# Side-chain chemistry of a nanobody against a DUF4911 protein

This site on the DUF4911 domain-containing protein from Clostridia poses a problem of mixed chemistry. Its helices and loops place aliphatic and aromatic side chains beside lysines, aspartates and histidines. Covering nonpolar surface is generally favorable, but stripping water from the charged groups next to it has a cost, and a binder must balance the two.

Target sequence: MPDPFCIPVQVSPNHIDVFNKILEAYDNLALVTAVDPGQGRLVVRVTPDTRKDTLKLLQHMPFPVEIME

Starting nanobody (VHH): QVQLVESGGGLVQAGGSLRLSCAASGFTVSTQIMHWYRQAPGKEREWVAAIFPENDDTHYADSVKGRFTISRDNAKNTVYLQMNSLKPEDTAVYYCNVLIYDSSGIFTNYWGQGTQVTVSA

The two are predicted to dock like this:
């Protein structure tokens, strides 16, 4: 089973700020933690209850987002 | 029913300006992240700009930063894209977009019909 609290992702470094703001705009879904921001590596922190909807939001991002699992 | 209608596209010489409009109905633009995208012939649709609810925070793709400005008029339920210093590579169909998350947990993307911008050298 993947970690139910974490979704590791890769985005272009120049999209990190807007990525964070989009996730924050949909209240109570997720928080974002930078792992290696120079390489665009982030972790999206969720709960088991919000994981499914957060994954759907990631599929609708305005630029490519790679889920690293 | 959600609807987005773009207007204001046209033919302009390089260095010129255009202002695009997106008239929205079926939702309130001030409560949603509003986006502009564009699609040039033979290319994938690319994100251009976003304006965020409540604080009017704005973000831009690097290719348009400093030249384009997204804004909104909440009384008219309308979003704008002011495009200055236009270049031939800005030639594209421009689309207004909103992603709505409803109380049932469903994300739905809504797109306008698009408006053509053509920038001649």
């Amino acid at each position: 089973m993947p970690d139910p609290f974490c979704i590791p992702v890769q985005v272009s470094p120049n999209h990190i700020d807007v990525f964070n703001k989009i996730l924050e705009a949909y209240d109570n879904l997720a928080l974002v933690t930078a792992v290696d921001p120079g390489q665009g590596r982030l972790v999206v922190r969720v709960t088991p209850d919000t994981r499914k909807d957060t994954l759907k939001l990631l599929q609708h991002m305005p630029f490519p987002v790679e889920i690293m699992e | 029913q959600v609807q987005l209608v773009e207007s204001g596209g046209g033919l302009v010489q390089a260095g010129g300006s255009l202002r695009l409009s997106c008239a929205a109905s079926g939702f309130t633009v001030s409560t949603q992240i509003m986006h502009w995208y564009r699609q040039a012939p033979g290319k994938e649709r690319e994100w251009v700009a976003a304006i965020f609810p409540e604080n009017d925070d704005t973000h831009y793709a690097d290719s348009v930063k400093g030249r384009f400005t997204i804004s909104r008029d909440n009384a008219k339920n309308t979003v704008y894209l002011q495009m200055n210093s236009l270049k031939p590579e800005d030639t594209a169909v421009y689309y207004c977009n909103v992603l709505i998350y409803d109380s049932s947990g469903i994300f739905t993307n809504y797109w306008g019909q698009g408006t053509q911008v053509t920038v001649s050298a």

All structures and binding outcomes here come from computation, and none has been measured. Residues are numbered sequentially along each chain, not by an antibody scheme. Each step makes substitutions in the running best, which at first is the starting nanobody, and is compared with it.

## Step 1: F52T + G105L

The binder's Phe52, in CDR2, rests against target Val18, Lys21 and Ile22, while its Gly105, in CDR3, grazes target Asp53. What happens to binding when the binder carries F52T + G105L?

Prediction: Binding probably deteriorates sharply, and no reliable bound structure emerges. Threonine may be too small to cover the helix as the ring does, though the leucine could also contribute.

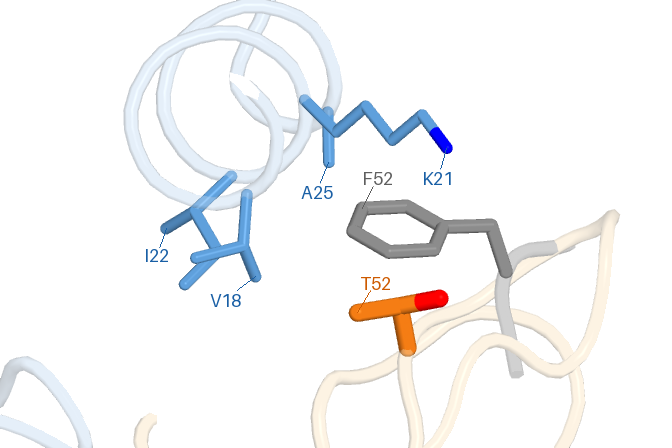
F52T beside target Val18, Lys21, Ile22 and Ala25, with the old side chain in gray, the new one in orange and target residues in blue. Only one of the repeated predictions is pictured each time, with dashes for its possible hydrogen bonds; the text counts only contacts that most of the models share.

## Step 2: L99Y

Leu99, in the binder's CDR3, makes a backbone hydrogen bond to target Tyr26 and leans on target His60. Is the L99Y variant predicted to bind more strongly?

Prediction: No, it appears to bind far more weakly and cannot be placed with confidence. A backbone bond needs no particular side chain, so the likelier trouble is that a long, rigid ring fits poorly in leucine's space.

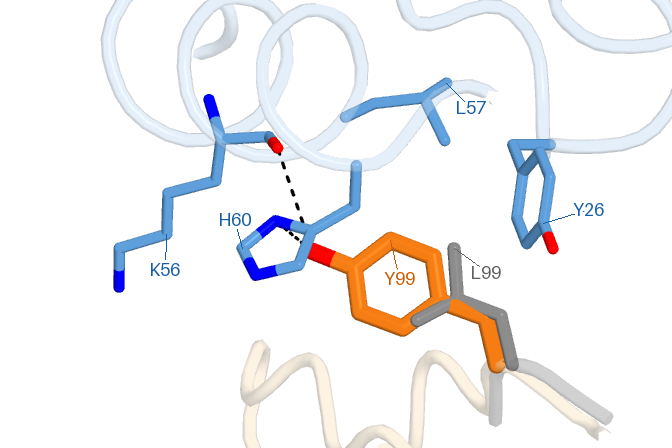
L99Y with target Tyr26, Lys56, Leu57 and His60.

## Step 3: N55D + S103R

Neither Asn55 in the binder's CDR2 nor Ser103 in its CDR3 touches the target consistently. Does N55D + S103R impair binding?

Prediction: No, it greatly improves modelled binding, and both substitutions enter the running best. Asp55 forms a salt bridge with target Lys21, which already pairs with binder Asp57, while Arg103 finds no steady partner. The added negative charge beside the lysine is the likelier cause, although this step does not separate the two changes.

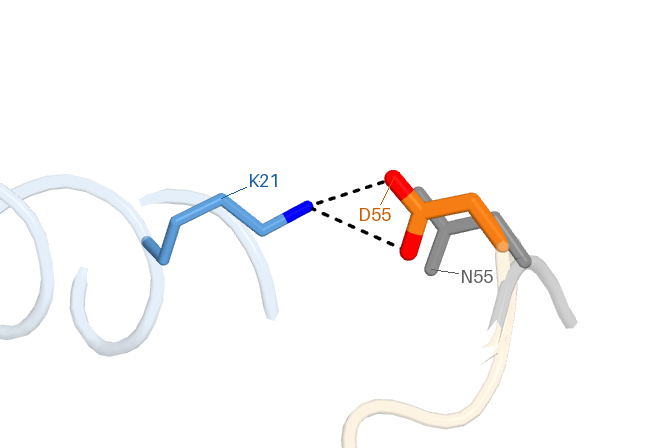
N55D with target Lys21.

## Step 4: F52I + L99R

Binder Phe52 covers target Val18, Lys21 and Ile22, and binder Leu99 meets target Tyr26 and His60. What happens to binding with F52I + L99R?

Prediction: Binding probably falls steeply, leaving no trustworthy arrangement of the complex. Isoleucine is nonpolar but lacks a flat face, and arginine brings charge to a hydrophobic position. Either could be responsible.

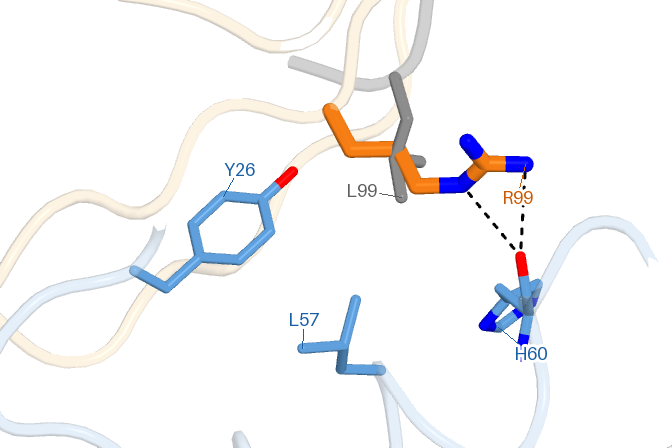
L99R with target Tyr26, Leu57 and His60.

## Step 5: D55G

The binder's Asp55 is salt-bridged to target Lys21. Is the D55G variant predicted to bind more strongly?

Prediction: No, it appears to bind more weakly. Gly55 makes no lasting contact with the target. Since binder Arg103 is still present, this supports a contribution from Asp55 itself, presumably through its charge, though glycine may also loosen the loop.

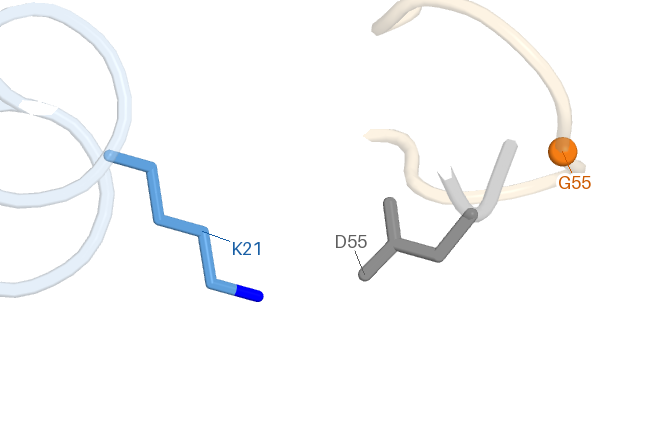
D55G with target Lys21.

## Step 6: F52E + N109Q

Binder Phe52 lies on target Val18, Lys21 and Ile22, and Asn109 in CDR3 hydrogen-bonds to target His60. Does F52E + N109Q impair binding?

Prediction: Yes, binding is expected to be severely impaired, and no dependable pose is found. Glutamate might seem a partner for the lysine, but it would also put a charge against valine and isoleucine. Glutamine's extra length may separately disturb the hydrogen bond.

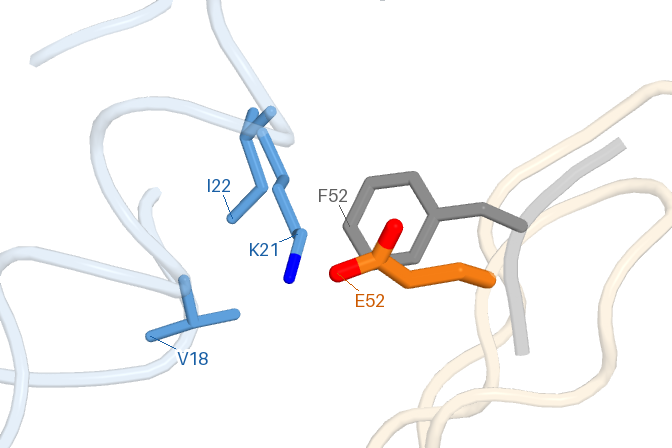
F52E with target Val18, Lys21 and Ile22.

## Step 7: N109D

Here the binder's Asn109, hydrogen-bonded to target His60, changes alone. What happens to binding with N109D?

Prediction: Binding probably stays level, so the running best keeps asparagine. Asp109 only brushes His60, and binder Phe107 also loses its contact with that histidine. The hydrogen bond therefore seems to add little.

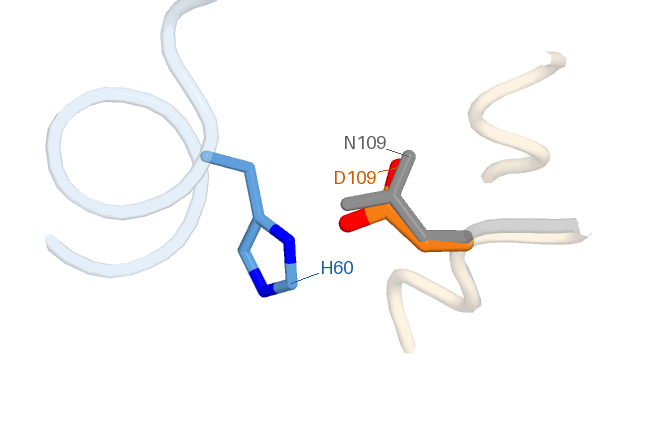
N109D with target His60.

## Step 8: Y101D

Tyr101, in the binder's CDR3, lies against target Tyr26 and Asp53 and hydrogen-bonds to the latter. Is the Y101D variant predicted to bind more strongly?

Prediction: No, it appears to bind much more weakly. The new aspartate sits close to target Asp27, so repulsion between like charges probably compounds the loss of the ring and its hydrogen bond.

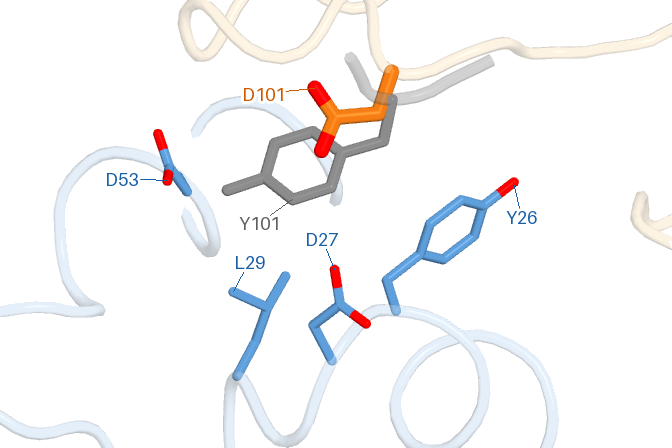
Y101D with target Tyr26, Asp27, Leu29 and Asp53.

## Step 9: F52Y + D57N

In CDR2, Phe52 contacts target Val18, Lys21 and Ile22, while Asp57 lies against that lysine and forms a salt bridge with it. Does F52Y + D57N impair binding?

Prediction: Yes, computed binding is badly impaired, and the binder's placement becomes uncertain. Both changes roughly preserve shape, but one adds a hydroxyl near nonpolar surface and the other removes a paired charge. Either or both may explain the loss.

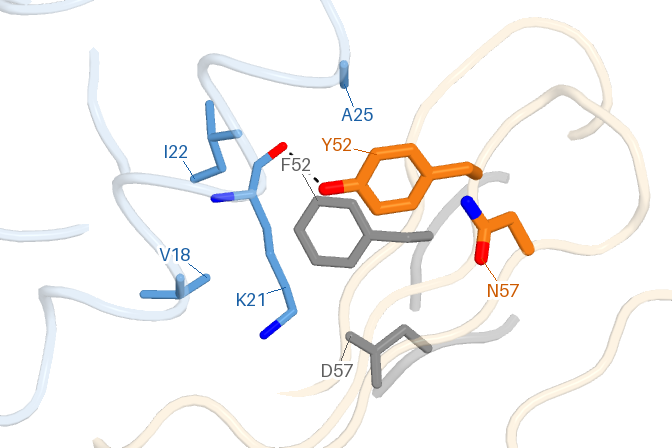
F52Y + D57N with target Val18, Lys21, Ile22 and Ala25.

## Step 10: D57G + F107L

Binder Asp57 pairs with target Lys21, and Phe107 in CDR3 nestles among target Tyr26, Lys56, Leu57 and His60. What happens to binding with D57G + F107L?

Prediction: Binding probably deteriorates, and the binder shifts. Gly57 has no steady contact, while Leu107 touches target Tyr26, Asp53 and Lys56, with a backbone hydrogen bond to the last.

Elsewhere, binder Tyr37 moves from target Pro62 to His60, and binder Asp56 (through a backbone bond) and Asn97 gain hydrogen bonds to target Lys21 and His60, respectively. Binder Ile33 loses target Tyr26, and binder Trp47 loses target Val18. The new contacts apparently do not repay the lost salt bridge and packing.

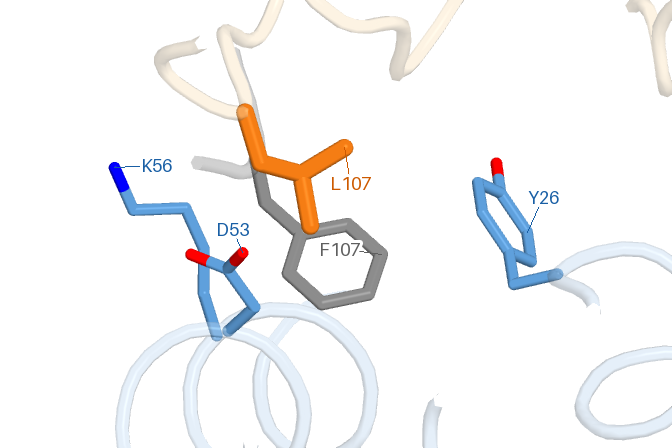
F107L with target Tyr26, Asp53 and Lys56, the old binder laid onto the new pose.

## Step 11: F107V

The binder's Phe107 spans target Tyr26, Lys56, Leu57 and His60. Is the F107V variant predicted to bind more strongly?

Prediction: No, it appears to bind far more weakly, with no convincing bound geometry. Valine is probably too short to span these residues, which suggests that hydrophobicity alone is insufficient here.

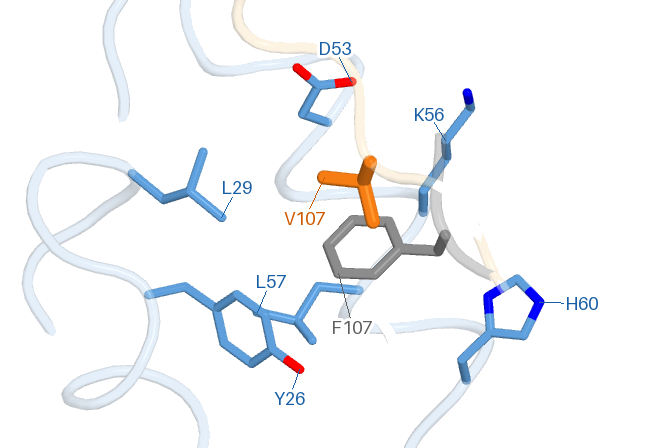
F107V with target Tyr26, Leu29, Asp53, Lys56, Leu57 and His60.

## Step 12: L99S + G105F

Binder Leu99 engages target Tyr26 and His60, while binder Gly105 skims target Asp53 and Lys56. Does L99S + G105F impair binding?

Prediction: Yes, modelled binding is heavily impaired, and the complex is too uncertain to read contacts from. Serine may leave a gap where leucine sits, though a cost from the phenylalanine cannot be excluded.

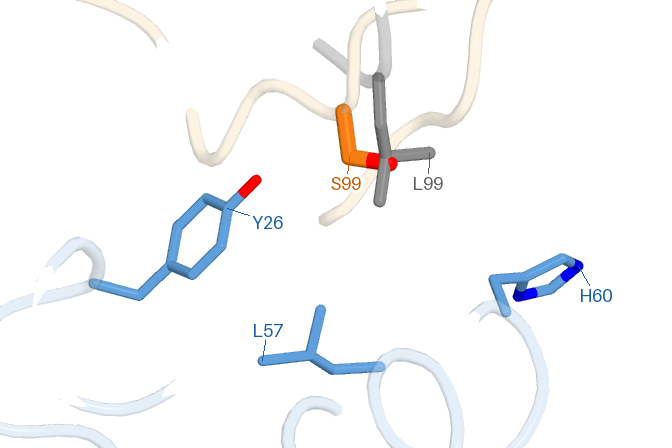
L99S with target Tyr26, Leu57 and His60.

## Step 13: I33L + Y101F

Ile33, in the binder's CDR1, sits on target Ile22, Ala25 and Tyr26. Binder Tyr101 touches the same tyrosine and hydrogen-bonds to target Asp53. What happens to binding with I33L + Y101F?

Prediction: Binding probably deteriorates greatly, and no credible pose remains. Leucine moves a branch point, and phenylalanine lacks the hydrogen-bonding hydroxyl. Exact shape at the first position, the polar bond at the second, or both may matter.

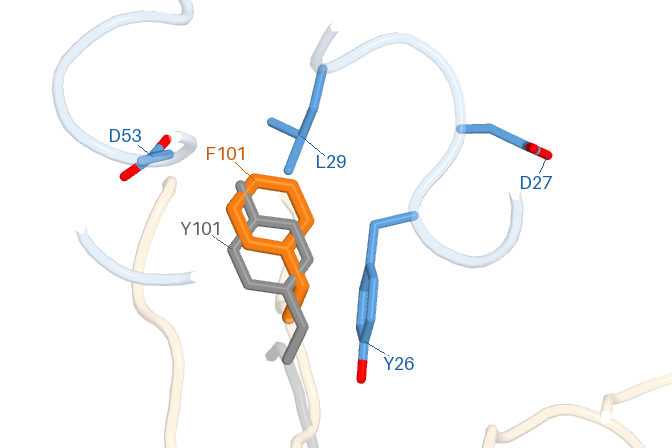
Y101F with target Tyr26, Asp27, Leu29 and Asp53.

## Step 14: G105H

The binder's Gly105 makes only glancing contact with target Asp53 and Lys56. Is the G105H variant predicted to bind more strongly?

Prediction: Yes, it appears to bind more strongly, and His105 joins Asp55 and Arg103 in the running best. The histidine merely grazes target Asp53, so its own contacts do not explain the gain.

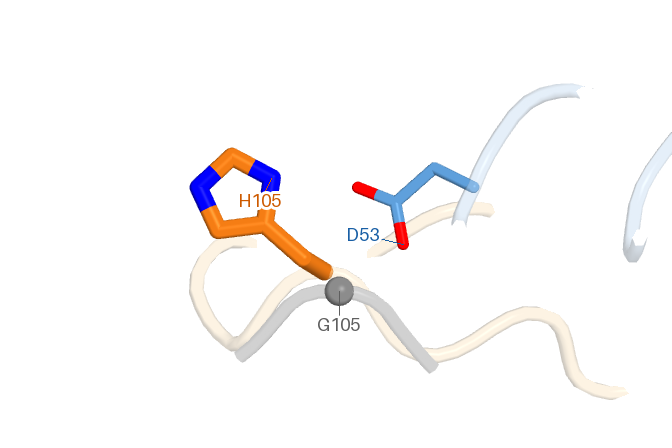
G105H with target Asp53.

## Step 15: F52V + Y101R

Binder Phe52 still covers target Val18, Lys21 and Ile22. Binder Tyr101 now touches target Tyr26, Asp27, Leu29 and Asp53, keeping its hydrogen bond. Does F52V + Y101R impair binding?

Prediction: Yes, a large loss of binding is expected, with no reliable placement. Arginine could in principle complement the nearby aspartates, but any such benefit seems outweighed when both aromatic rings are removed.

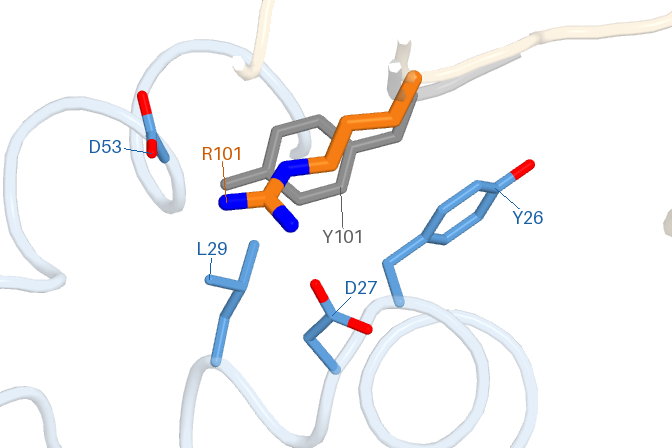
Y101R with target Tyr26, Asp27, Leu29 and Asp53, the variant laid onto the earlier design's pose.

## Step 16: F107D

In the running best, Phe107 reaches target Tyr26, Leu29, Asp53, Lys56, Leu57 and His60. What happens to binding with F107D?

Prediction: Binding probably weakens drastically. Asp107 makes only a backbone hydrogen bond to target Lys56, which binder Ile106 now also engages. Binder Phe52 trades target Val18 for Ala25, binder Leu99 stops packing against target Tyr26, and binder Tyr101 loses target Asp27. A small charged group likely cannot fill the ring's space, and the disturbance seems to spread.

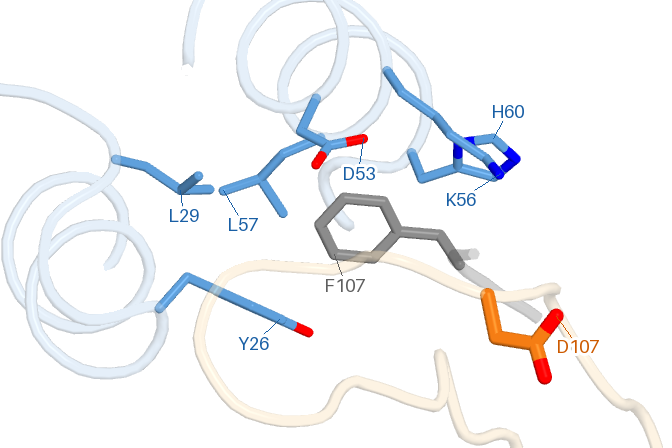
F107D with target Tyr26, Leu29, Asp53, Lys56, Leu57 and His60.

## Step 17: E54D + S104Y

The binder's Glu54 in CDR2 and Ser104 in CDR3 have no persistent target contacts. Is the E54D + S104Y variant predicted to bind more strongly?

Prediction: No, it appears comparable and is not carried forward. Neither new side chain engages the target, although binder His59 gains contact with target Lys21. Both positions probably face mostly solvent.

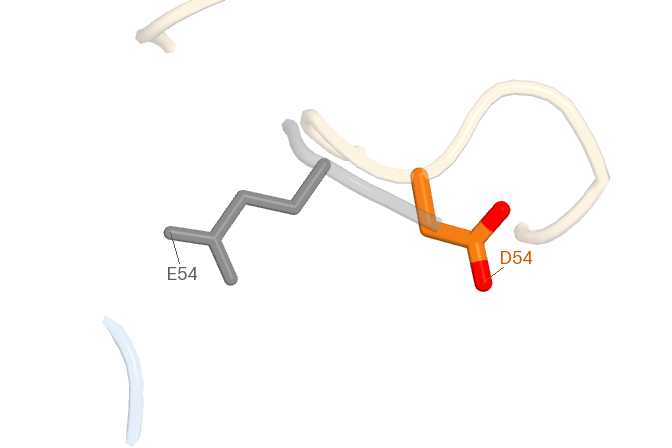
E54D, with no target residue close enough to be drawn.

## Step 18: I33M

The binder's Ile33 rests on target Ile22, Ala25 and Tyr26. Does I33M impair binding?

Prediction: Yes, computed binding is greatly impaired. Met33 keeps Ile22 and Tyr26 but loses Ala25. Binder Leu99 no longer packs against target Tyr26, although binder His105 gains a hydrogen bond to target Asp53. A flexible, unbranched chain probably fits this patch less snugly than compact isoleucine.

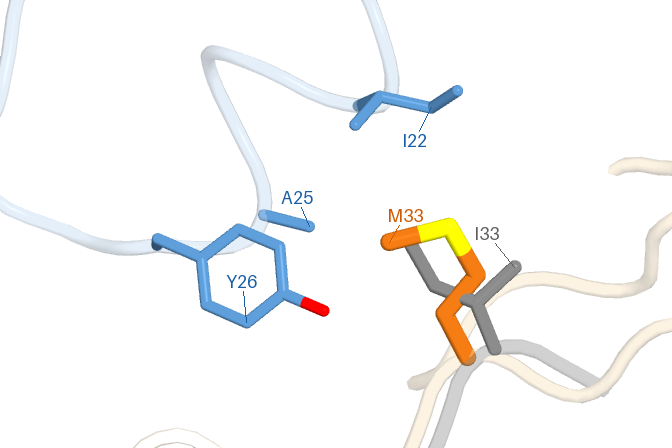
I33M with target Ile22, Ala25 and Tyr26.

## What this target wants from a binder

The best design carries N55D + S103R + G105H. It has a confidently modelled interface and is predicted to bind far better than the start.

Final sequence: QVQLVESGGGLVQAGGSLRLSCAASGFTVSTQIMHWYRQAPGKEREWVAAIFPEDDDTHYADSVKGRFTISRDNAKNTVYLQMNSLKPEDTAVYYCNVLIYDRSHIFTNYWGQGTQVTVSA

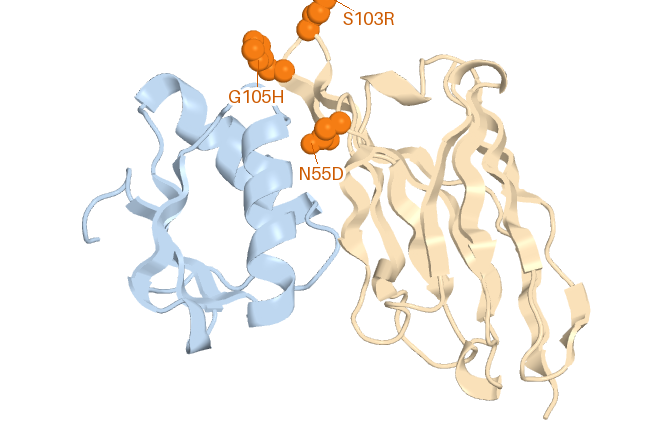
The final complex, with the target in pale blue, the binder in pale orange and side chains that differ from the start as orange spheres.

The predictions favor closely fitted side chains around target Tyr26: compact, branched Ile33, medium-sized aliphatic Leu99, aromatic Tyr101 with its hydrogen bond to target Asp53, and the broad ring of Phe107. Each is supported by at least one lone substitution. They also favor binder Phe52 over target Val18, Lys21 and Ile22, although it is only ever changed alongside another residue. Binder His35, Tyr37 and Trp47 meet target Pro62, and binder His59 and Asp62 add helix contacts, but their importance is untested.

Around this core, the predictions favor acidic side chains at binder positions 55 and 57, facing target Lys21, with the clearer evidence for Asp55. Histidine is favored at 105 for reasons that remain unclear, while 54, 104 and 109 tolerate the substitutions of steps 7 and 17.

The predictions argue against acids at binder positions 101 and 107, against shrinking the interface rings, and against tyrosine at 99. They also caution against treating nonpolar residues as interchangeable, since methionine at 33 and valine at 107 each bring a large predicted loss of binding.